# Reading a nanobody interface on a Clostridium carbonic anhydrase

The starting design is a 112-residue nanobody set against a helical face of its target, a carbonic anhydrase from Clostridium. Every structure and every verdict on binding here is computed, and none is measured.

Target sequence: MKSNFAVLLNCMDGRTQLPAINWIRDNFRVKYVDIISEPGIDKVICSEDENFINSLKYKMDISINSHGASTAFVVGHYDCAANKVDKATHLKHIKKSVCIIKKLYKNIEVIGLWINENFEVEKI

Starting nanobody: EVQLVESGGGLVQAGGSLRLSCVASGITLGNRVNAWYRQPPGNERDWVATIFKENAIYADSVKGRFTVSRDNAKNTLYLQMNSLEPEDTATYYCWDVISPIWGQGTLVTVSS

Structure prediction before any mutation:
Amino acid sequence: MKSNFAVLLNCMDGRTQLPAINWIRDNFRVKYVDIISEPGIDKVICSEDENFINSLKYKMDISINSHGASTAFVVGHYDCAANKVDKATHLKHIKKSVCIIKKLYKNIEVIGLWINENFEVEKI
Amino acid sequence: EVQLVESGGGLVQAGGSLRLSCVASGITLGNRVNAWYRQPPGNERDWVATIFKENAIYADSVKGRFTVSRDNAKNTLYLQMNSLEPEDTATYYCWDVISPIWGQGTLVTVSS
């Protein structure tokens, strides 16, 4: 029996937590959302910083391999203090981050999300 | 130039033990996530264990029977496998997250 878990890779910005969690639960029929946060997480994954990727992999192994999460979400958002770029550039960071996560985990679904200025979630 | 070489596999009776080794060259394992995976015959590769710094996590199917460890002086990752069962039969691979790179694997066969 698979766990009803998803894993959320989100910015630390408190304004984005419930919008992302609620959207995931509403759209993906999961009961629980594991949370991994980092300021500007879309930019940080994109940078492929070795220390961060090691830490990320360990946390995602708990979620995916121990909890059975089969879907991961990578979030970028409007007005991000740690990633001060326009929306078009944020979308590029999110898409590259999705590709990086797919290389780490070939058997899970990885989805990019954008949280706009009204804190509405858009699937990329 | 980065290589991971697994060894220590073989044929063992159910209930027996084996210790697998993974020797790394071209990278230093000590500050990285390292993992063991296994591929049963005719199946996809399954996660077995992950070690990062002083912390290790295990698949439910091996918890309490398998132990991952690392010897930084020898740049070697180990998997101690106890109380082996026929369902543990697989080719075992070590993996480095940063490279990323797989070894060629070492076959473990557990006879009933």

Numbering runs sequentially along each chain, not by an antibody scheme. In the binder's CDR1, R32 forms a salt bridge with target E50, while V33 lies against target N54 and K57 and makes a backbone hydrogen bond to N54. In CDR2, T50 hydrogen-bonds to target D61, and F52, N55 and I57 gather around target Y58. In CDR3, W95 and V97 meet target K57, and I98 covers target E50, I53 and N54. Framework W47 rests on target N65.

Each mutant is built on, and compared with, the best design so far, called the reference. All mutations are in the binder.

## 1. V33I

Binder V33 in CDR1 sits against target N54 and K57, its backbone bonded to N54. What does one more carbon do here?

Prediction: The mutant scores far below the reference and is set aside. It has no reliable placement on the target. With the backbone held so close to the helix, there may be no room for a longer branch.

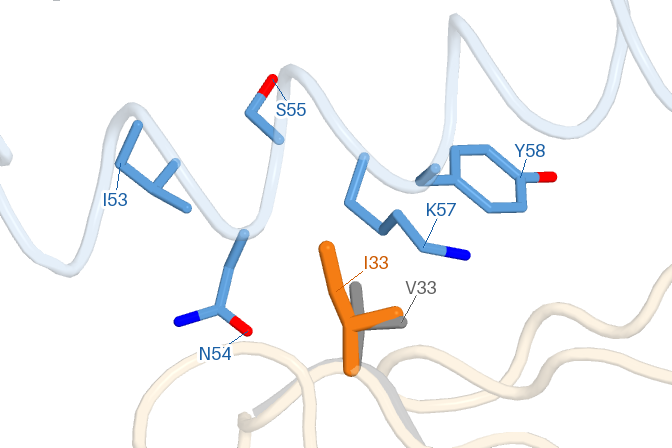
V33I laid onto the reference pose near target N54, K57 and Y58, with the old side chain gray, the new one orange and target residues blue. Only one of the repeated predictions is pictured each time, with dashes for its possible hydrogen bonds; the discussion ignores those that don't recur across predictions.

## 2. R32V/Y58T/V97F

Binder R32 pairs with target E50, binder Y58 has no steady partner, and binder V97 touches target K57. How does the design take losing a charge and moving aromatic bulk from CDR2 to CDR3?

Prediction: The modelled interface deteriorates sharply, and the reference stands. No dependable pose emerges. Losing the salt bridge or crowding position 97 could be responsible, but the three mutations cannot be separated.

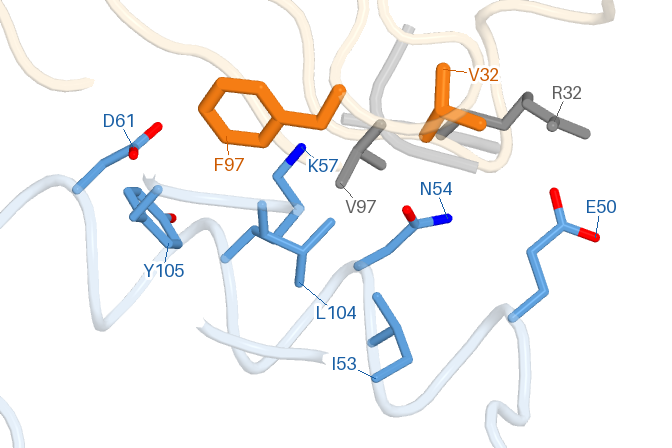
V97F and R32V, with target residues including E50, K57 and L104.

## 3. P100Q

Binder P100 in CDR3 makes no lasting contact with the target. Does it matter if this rigid ring becomes a flexible, polar glutamine?

Prediction: Predicted binding is stronger, and P100Q enters the reference. Q100 just brushes target K103 and L104. Such light contact explains little, so releasing proline's constraint on the loop may also contribute.

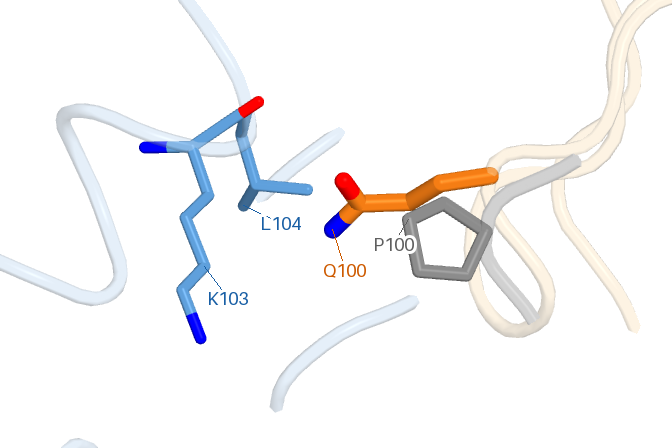
P100Q beside target K103 and L104.

## 4. V33A

In the current reference, binder V33 touches target N54, K57 and Y58 and retains its backbone bond to N54. What happens when its side chain shrinks to a methyl group?

Prediction: This is a large predicted gain, and V33A is carried forward. A33 keeps the hydrogen bond and the contacts with target N54 and K57, though not Y58, and binder W47 now reaches target D61. Together with the isoleucine result, this suggests a tight spot where less bulk lets the nanobody seat better.

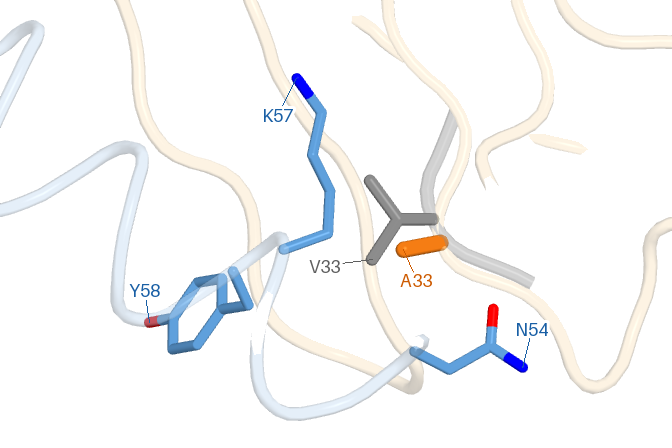
V33A with target N54, K57 and Y58.

## 5. F52Y

The ring of binder F52 in CDR2 spreads over target N54, S55 and Y58. What does adding a hydroxyl change?

Prediction: The mutant scores about level with the reference, so F52 stays. Tyrosine meets the same residues. The ring probably does the work, and the hydroxyl finds no evident partner.

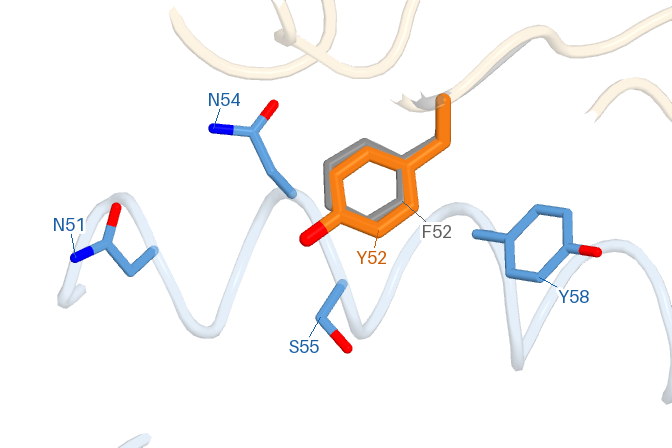
F52Y with target N51, N54, S55 and Y58.

## 6. L29I

Binder L29 lies in CDR1 without a regular target contact. Is the design sensitive to where this side chain branches?

Prediction: The score is essentially unchanged, and L29 is retained. Isoleucine also stays clear of the target, and a swap of equal size and similar hydrophobicity presumably disturbs the loop little.

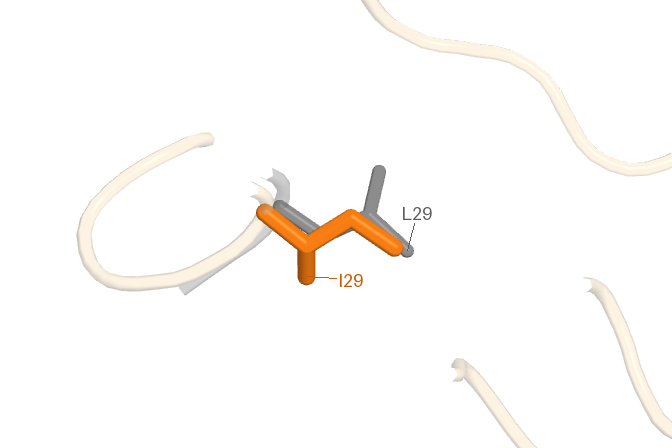
L29I, with no target residue near enough to draw.

## 7. F52N

Binder F52 covers target N54, S55 and Y58, all able to form hydrogen bonds. How does a small polar amide compare with the ring?

Prediction: By the score, the mutant is far inferior, and it is dropped. N52 touches only target Y58. Elsewhere, binder W47 gains a hydrogen bond to target D61 and binder T50 meets target Y58, but these apparently cannot replace the ring's broad cover of the helix.

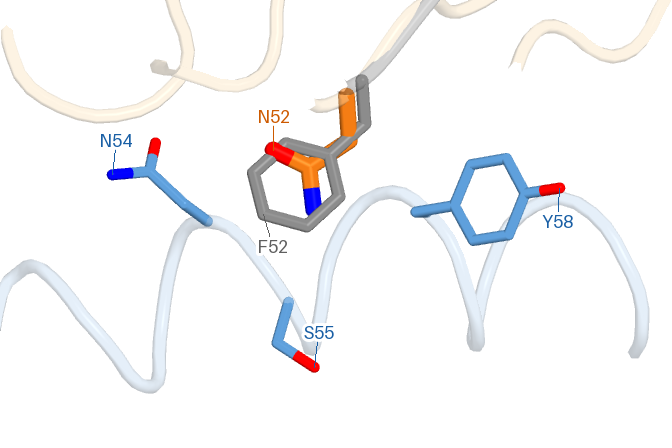
F52N with target N54, S55 and Y58.

## 8. N31S/A33Q/I57M

Binder N31 grazes target N54, binder A33 sits on target N54 and K57, and binder I57 lies against target Y58, D61 and I62. What follows from shortening the first, lengthening the second and unbranching the third?

Prediction: A large predicted loss leaves the reference in place. The mutant's position on the target is uncertain. Glutamine at the apparently cramped position 33 is a natural suspect, although it is not tested alone.

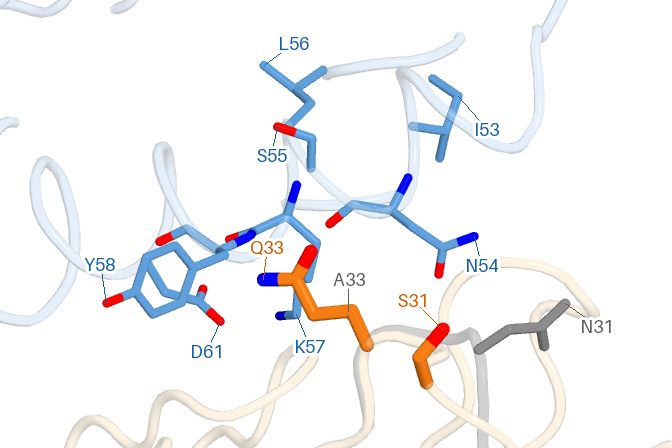
A33Q and N31S laid onto the reference pose, with target residues including N54, K57 and Y58.

## 9. V97Y

Binder V97 in CDR3 now nestles among target I53, N54, K57 and L104. What does a tyrosine make of this largely hydrophobic site?

Prediction: Predicted binding is much weaker, so valine remains. The complex cannot be modelled with confidence. Valine probably fills the space already, leaving too little for a ring, which would also fit the earlier mutant containing V97F.

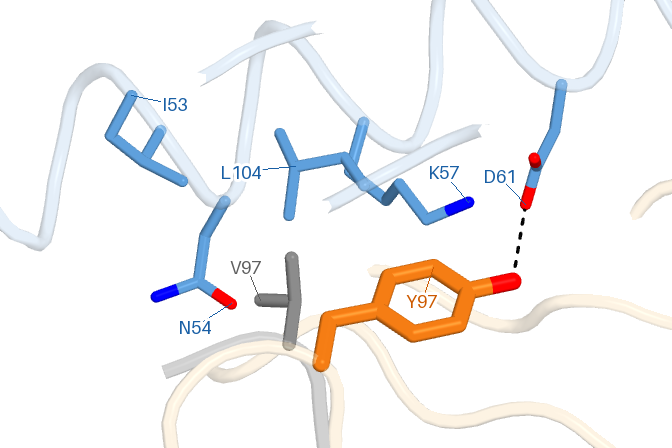
V97Y among target I53, N54, K57, D61 and L104.

## 10. A35G/F52I/I98R

Binder A35 lightly touches target K57, binder F52 covers target N54, S55 and Y58, and binder I98 rests on target E50, I53 and N54. How do a glycine, a branched aliphatic and a positive charge near E50 fare together?

Prediction: The mutant falls far below the reference and is discarded. Without a trustworthy pose, nothing shows that arginine pairs with target E50. Each mutation could cost packing, and their shares are unknown.

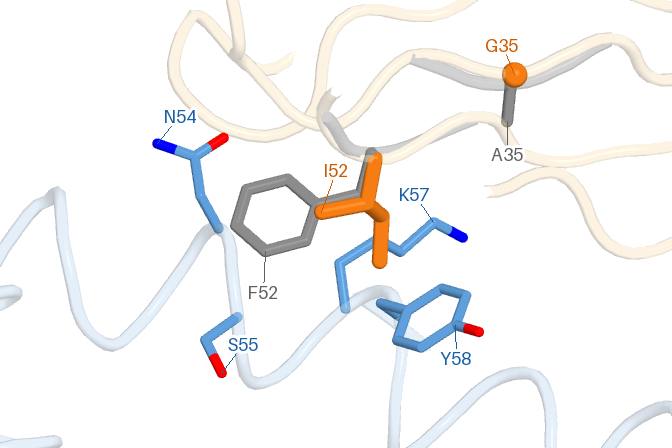
F52I and A35G laid onto the reference pose, with target N54, S55, K57 and Y58.

## 11. Y58F

The binder's own Y58, in CDR2, makes only glancing contact with target S66. Does its hydroxyl matter?

Prediction: The modelled interface is about as good as before, and the reference is unchanged. F58 has no steady target contact, suggesting that the touch on S66 contributes little.

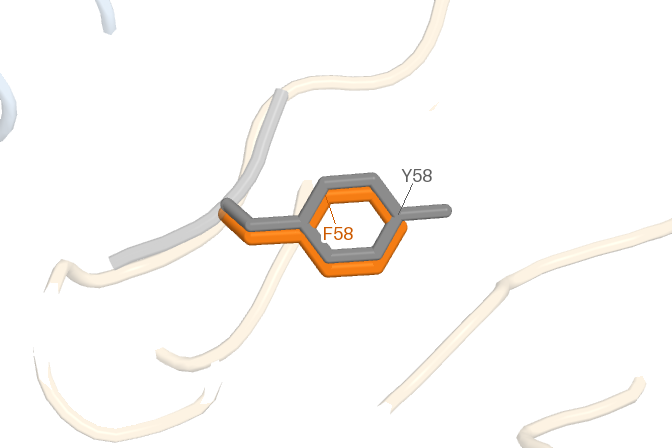
Binder Y58F, with no target residue close enough to show.

## 12. A33P

Binder A33 contacts target N54 and K57, with its backbone hydrogen-bonded to N54. Proline is also compact, so how does it compare?

Prediction: The modelled interface deteriorates greatly, and alanine is kept. No convincing pose is found. Proline adds bulk, restricts the backbone and removes its amide hydrogen, any of which could spoil the close approach to target N54.

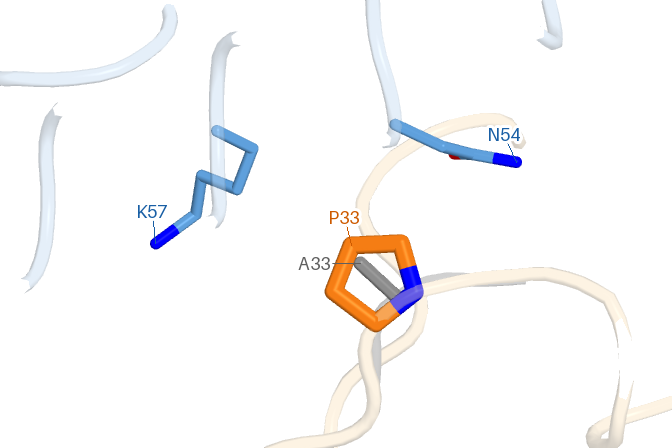
A33P with target N54 and K57.

## 13. F52I

This time binder F52, on target N54, S55 and Y58, is replaced by isoleucine with no other mutation. Is hydrophobicity what this position needs?

Prediction: The mutant is far inferior by the score and is not adopted. I52 still meets target N54 and Y58 but loses S55, so the ring's flat, wide shape seems to matter. This mutation could be enough to account for the loss in mutant 10, though that does not clear its companions.

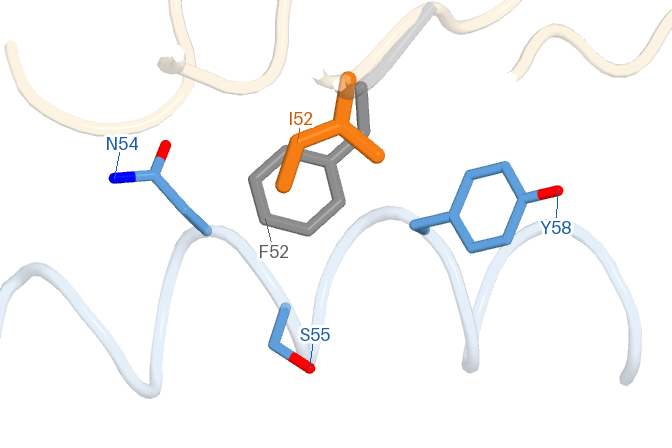
F52I with target N54, S55 and Y58.

## 14. F52M/I57M/I98K

Binder F52 and I57 both lean on target Y58, and binder I98 lies over target E50, I53 and N54. What happens when all three become long, flexible chains, one positively charged?

Prediction: The result is a steep predicted loss, and the reference holds. The nanobody has no well-defined pose. Removing the ring at position 52 fits the earlier losses, but I57M and I98K cannot be judged individually.

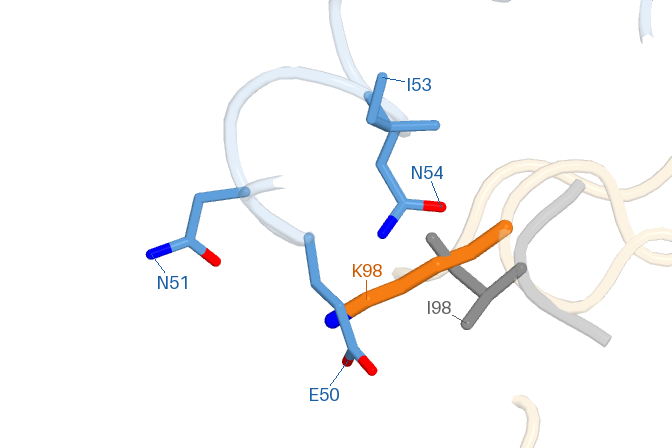
I98K laid onto the reference pose, with target E50, N51, I53 and N54.

## 15. N34M/F52Y/A56T

Binder N34 in CDR1 and A56 in CDR2 have no steady target contacts, while binder F52 covers target N54, S55 and Y58. What comes of changing those two alongside the tyrosine swap?

Prediction: The mutant scores above the reference and replaces it, bringing all three mutations forward. Y52 keeps the same partners, and neither M34 nor T56 gains one, so the contacts do not explain the gain. Since F52Y alone made little difference, the other mutations or the combination may help by shaping the loops.

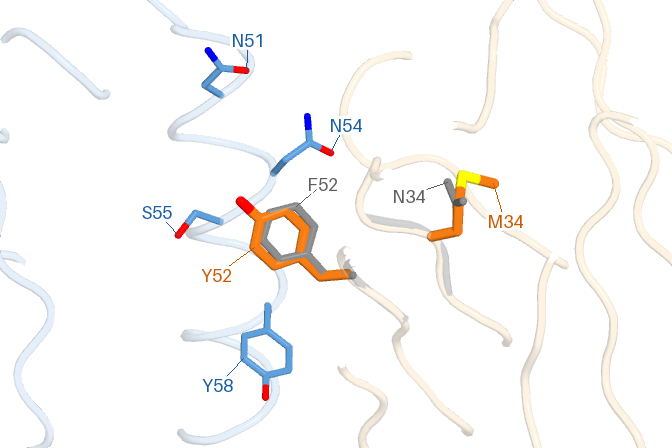
F52Y and N34M, with target N51, N54, S55 and Y58.

## 16. L29I

Binder L29 still has no regular target partner, but CDR1 now carries M34. Does isoleucine behave differently in this setting?

Prediction: The two designs score about alike, and leucine stays. I29 again makes no steady contact, so this position seems to accept either isomer.

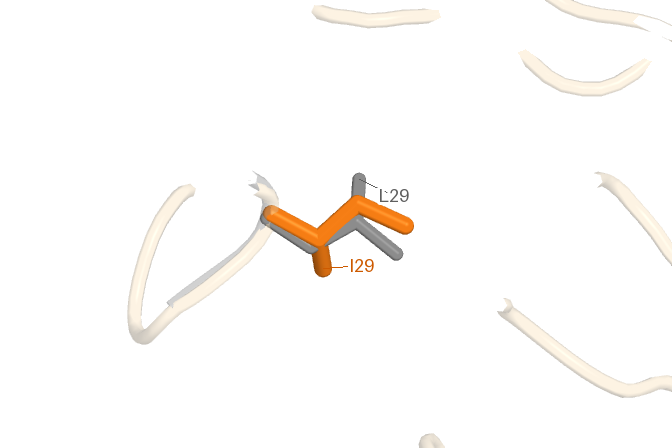
L29I in the updated nanobody, with no target residue within drawing range.

## 17. Y52V

Binder Y52 lies across target N54, S55 and Y58. What does a short, branched valine do in its place?

Prediction: Much weaker predicted binding leaves Y52 in the reference. The mutant cannot be placed reliably. Like asparagine and isoleucine, valine probably covers too little of the helix.

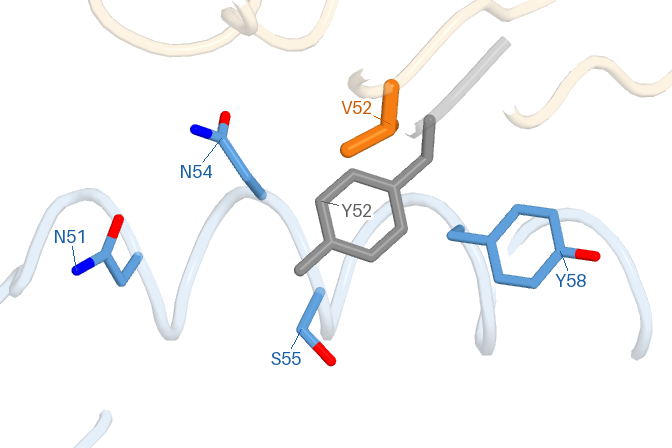
Y52V with target N51, N54, S55 and Y58.

## 18. Y58S

Binder Y58 has no lasting target contact in this reference. What is the effect of trading its whole ring for a serine?

Prediction: There is no clear predicted gain or loss, and the reference is kept. S58 also stays off the target, and neighbouring binder I57 loses its contact with target D61 at no evident cost. Unlike the ring at position 52, this one appears dispensable.

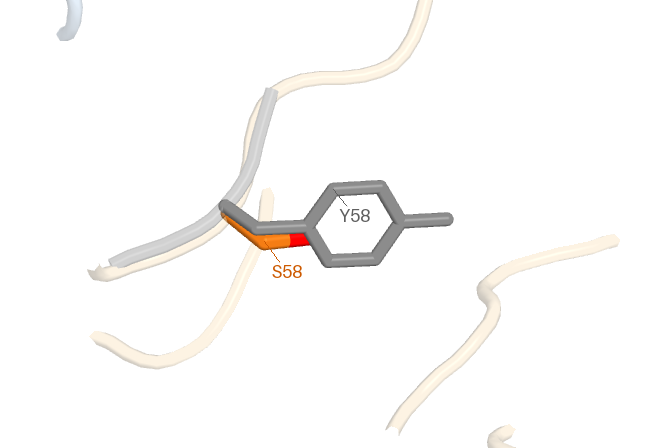
Binder Y58S, with no target residue near enough to appear.

## The resulting design and what the target asks for

The best design is mutant 15, which carries V33A/N34M/F52Y/A56T/P100Q. It scores far above the start, and its interface is predicted with confidence.

Final nanobody: EVQLVESGGGLVQAGGSLRLSCVASGITLGNRAMAWYRQPPGNERDWVATIYKENTIYADSVKGRFTVSRDNAKNTLYLQMNSLEPEDTATYYCWDVISQIWGQGTLVTVSS

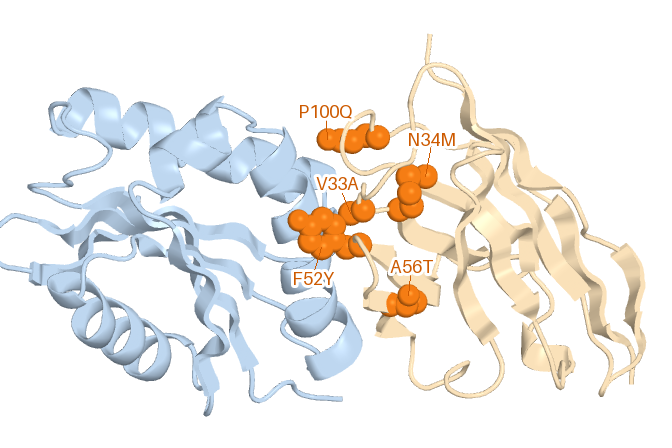
The final complex, with the target pale blue, the binder pale orange and side chains that differ from the start as orange spheres.

The predictions favor a binder fitted closely to the target helix bearing N54, K57, Y58 and D61. Binder position 33 does best with alanine, its backbone bonded to target N54. Position 52 calls for an aromatic ring, phenylalanine or tyrosine, over target N54, S55 and Y58. Position 97 suits a compact valine among target I53, N54, K57 and L104, and glutamine is preferred to proline at position 100, beside target L104.

Binder I57 and I98 add hydrophobic cover, though they are only ever mutated alongside other positions. Among the supporting contacts, untested by mutation, binder Y37 hydrogen-bonds to target K57, binder W47 and T50 hydrogen-bond to target D61, and binder W95 lies against target K57 and L104. The starting salt bridge from binder R32 is not among the final contacts. Binder M34 and T56 belong to a favorable combination, while positions 29 and 58 tolerate the single swaps tried.

The predictions argue against extra bulk or proline at binder position 33, against tyrosine at 97, and against giving up the ring at 52.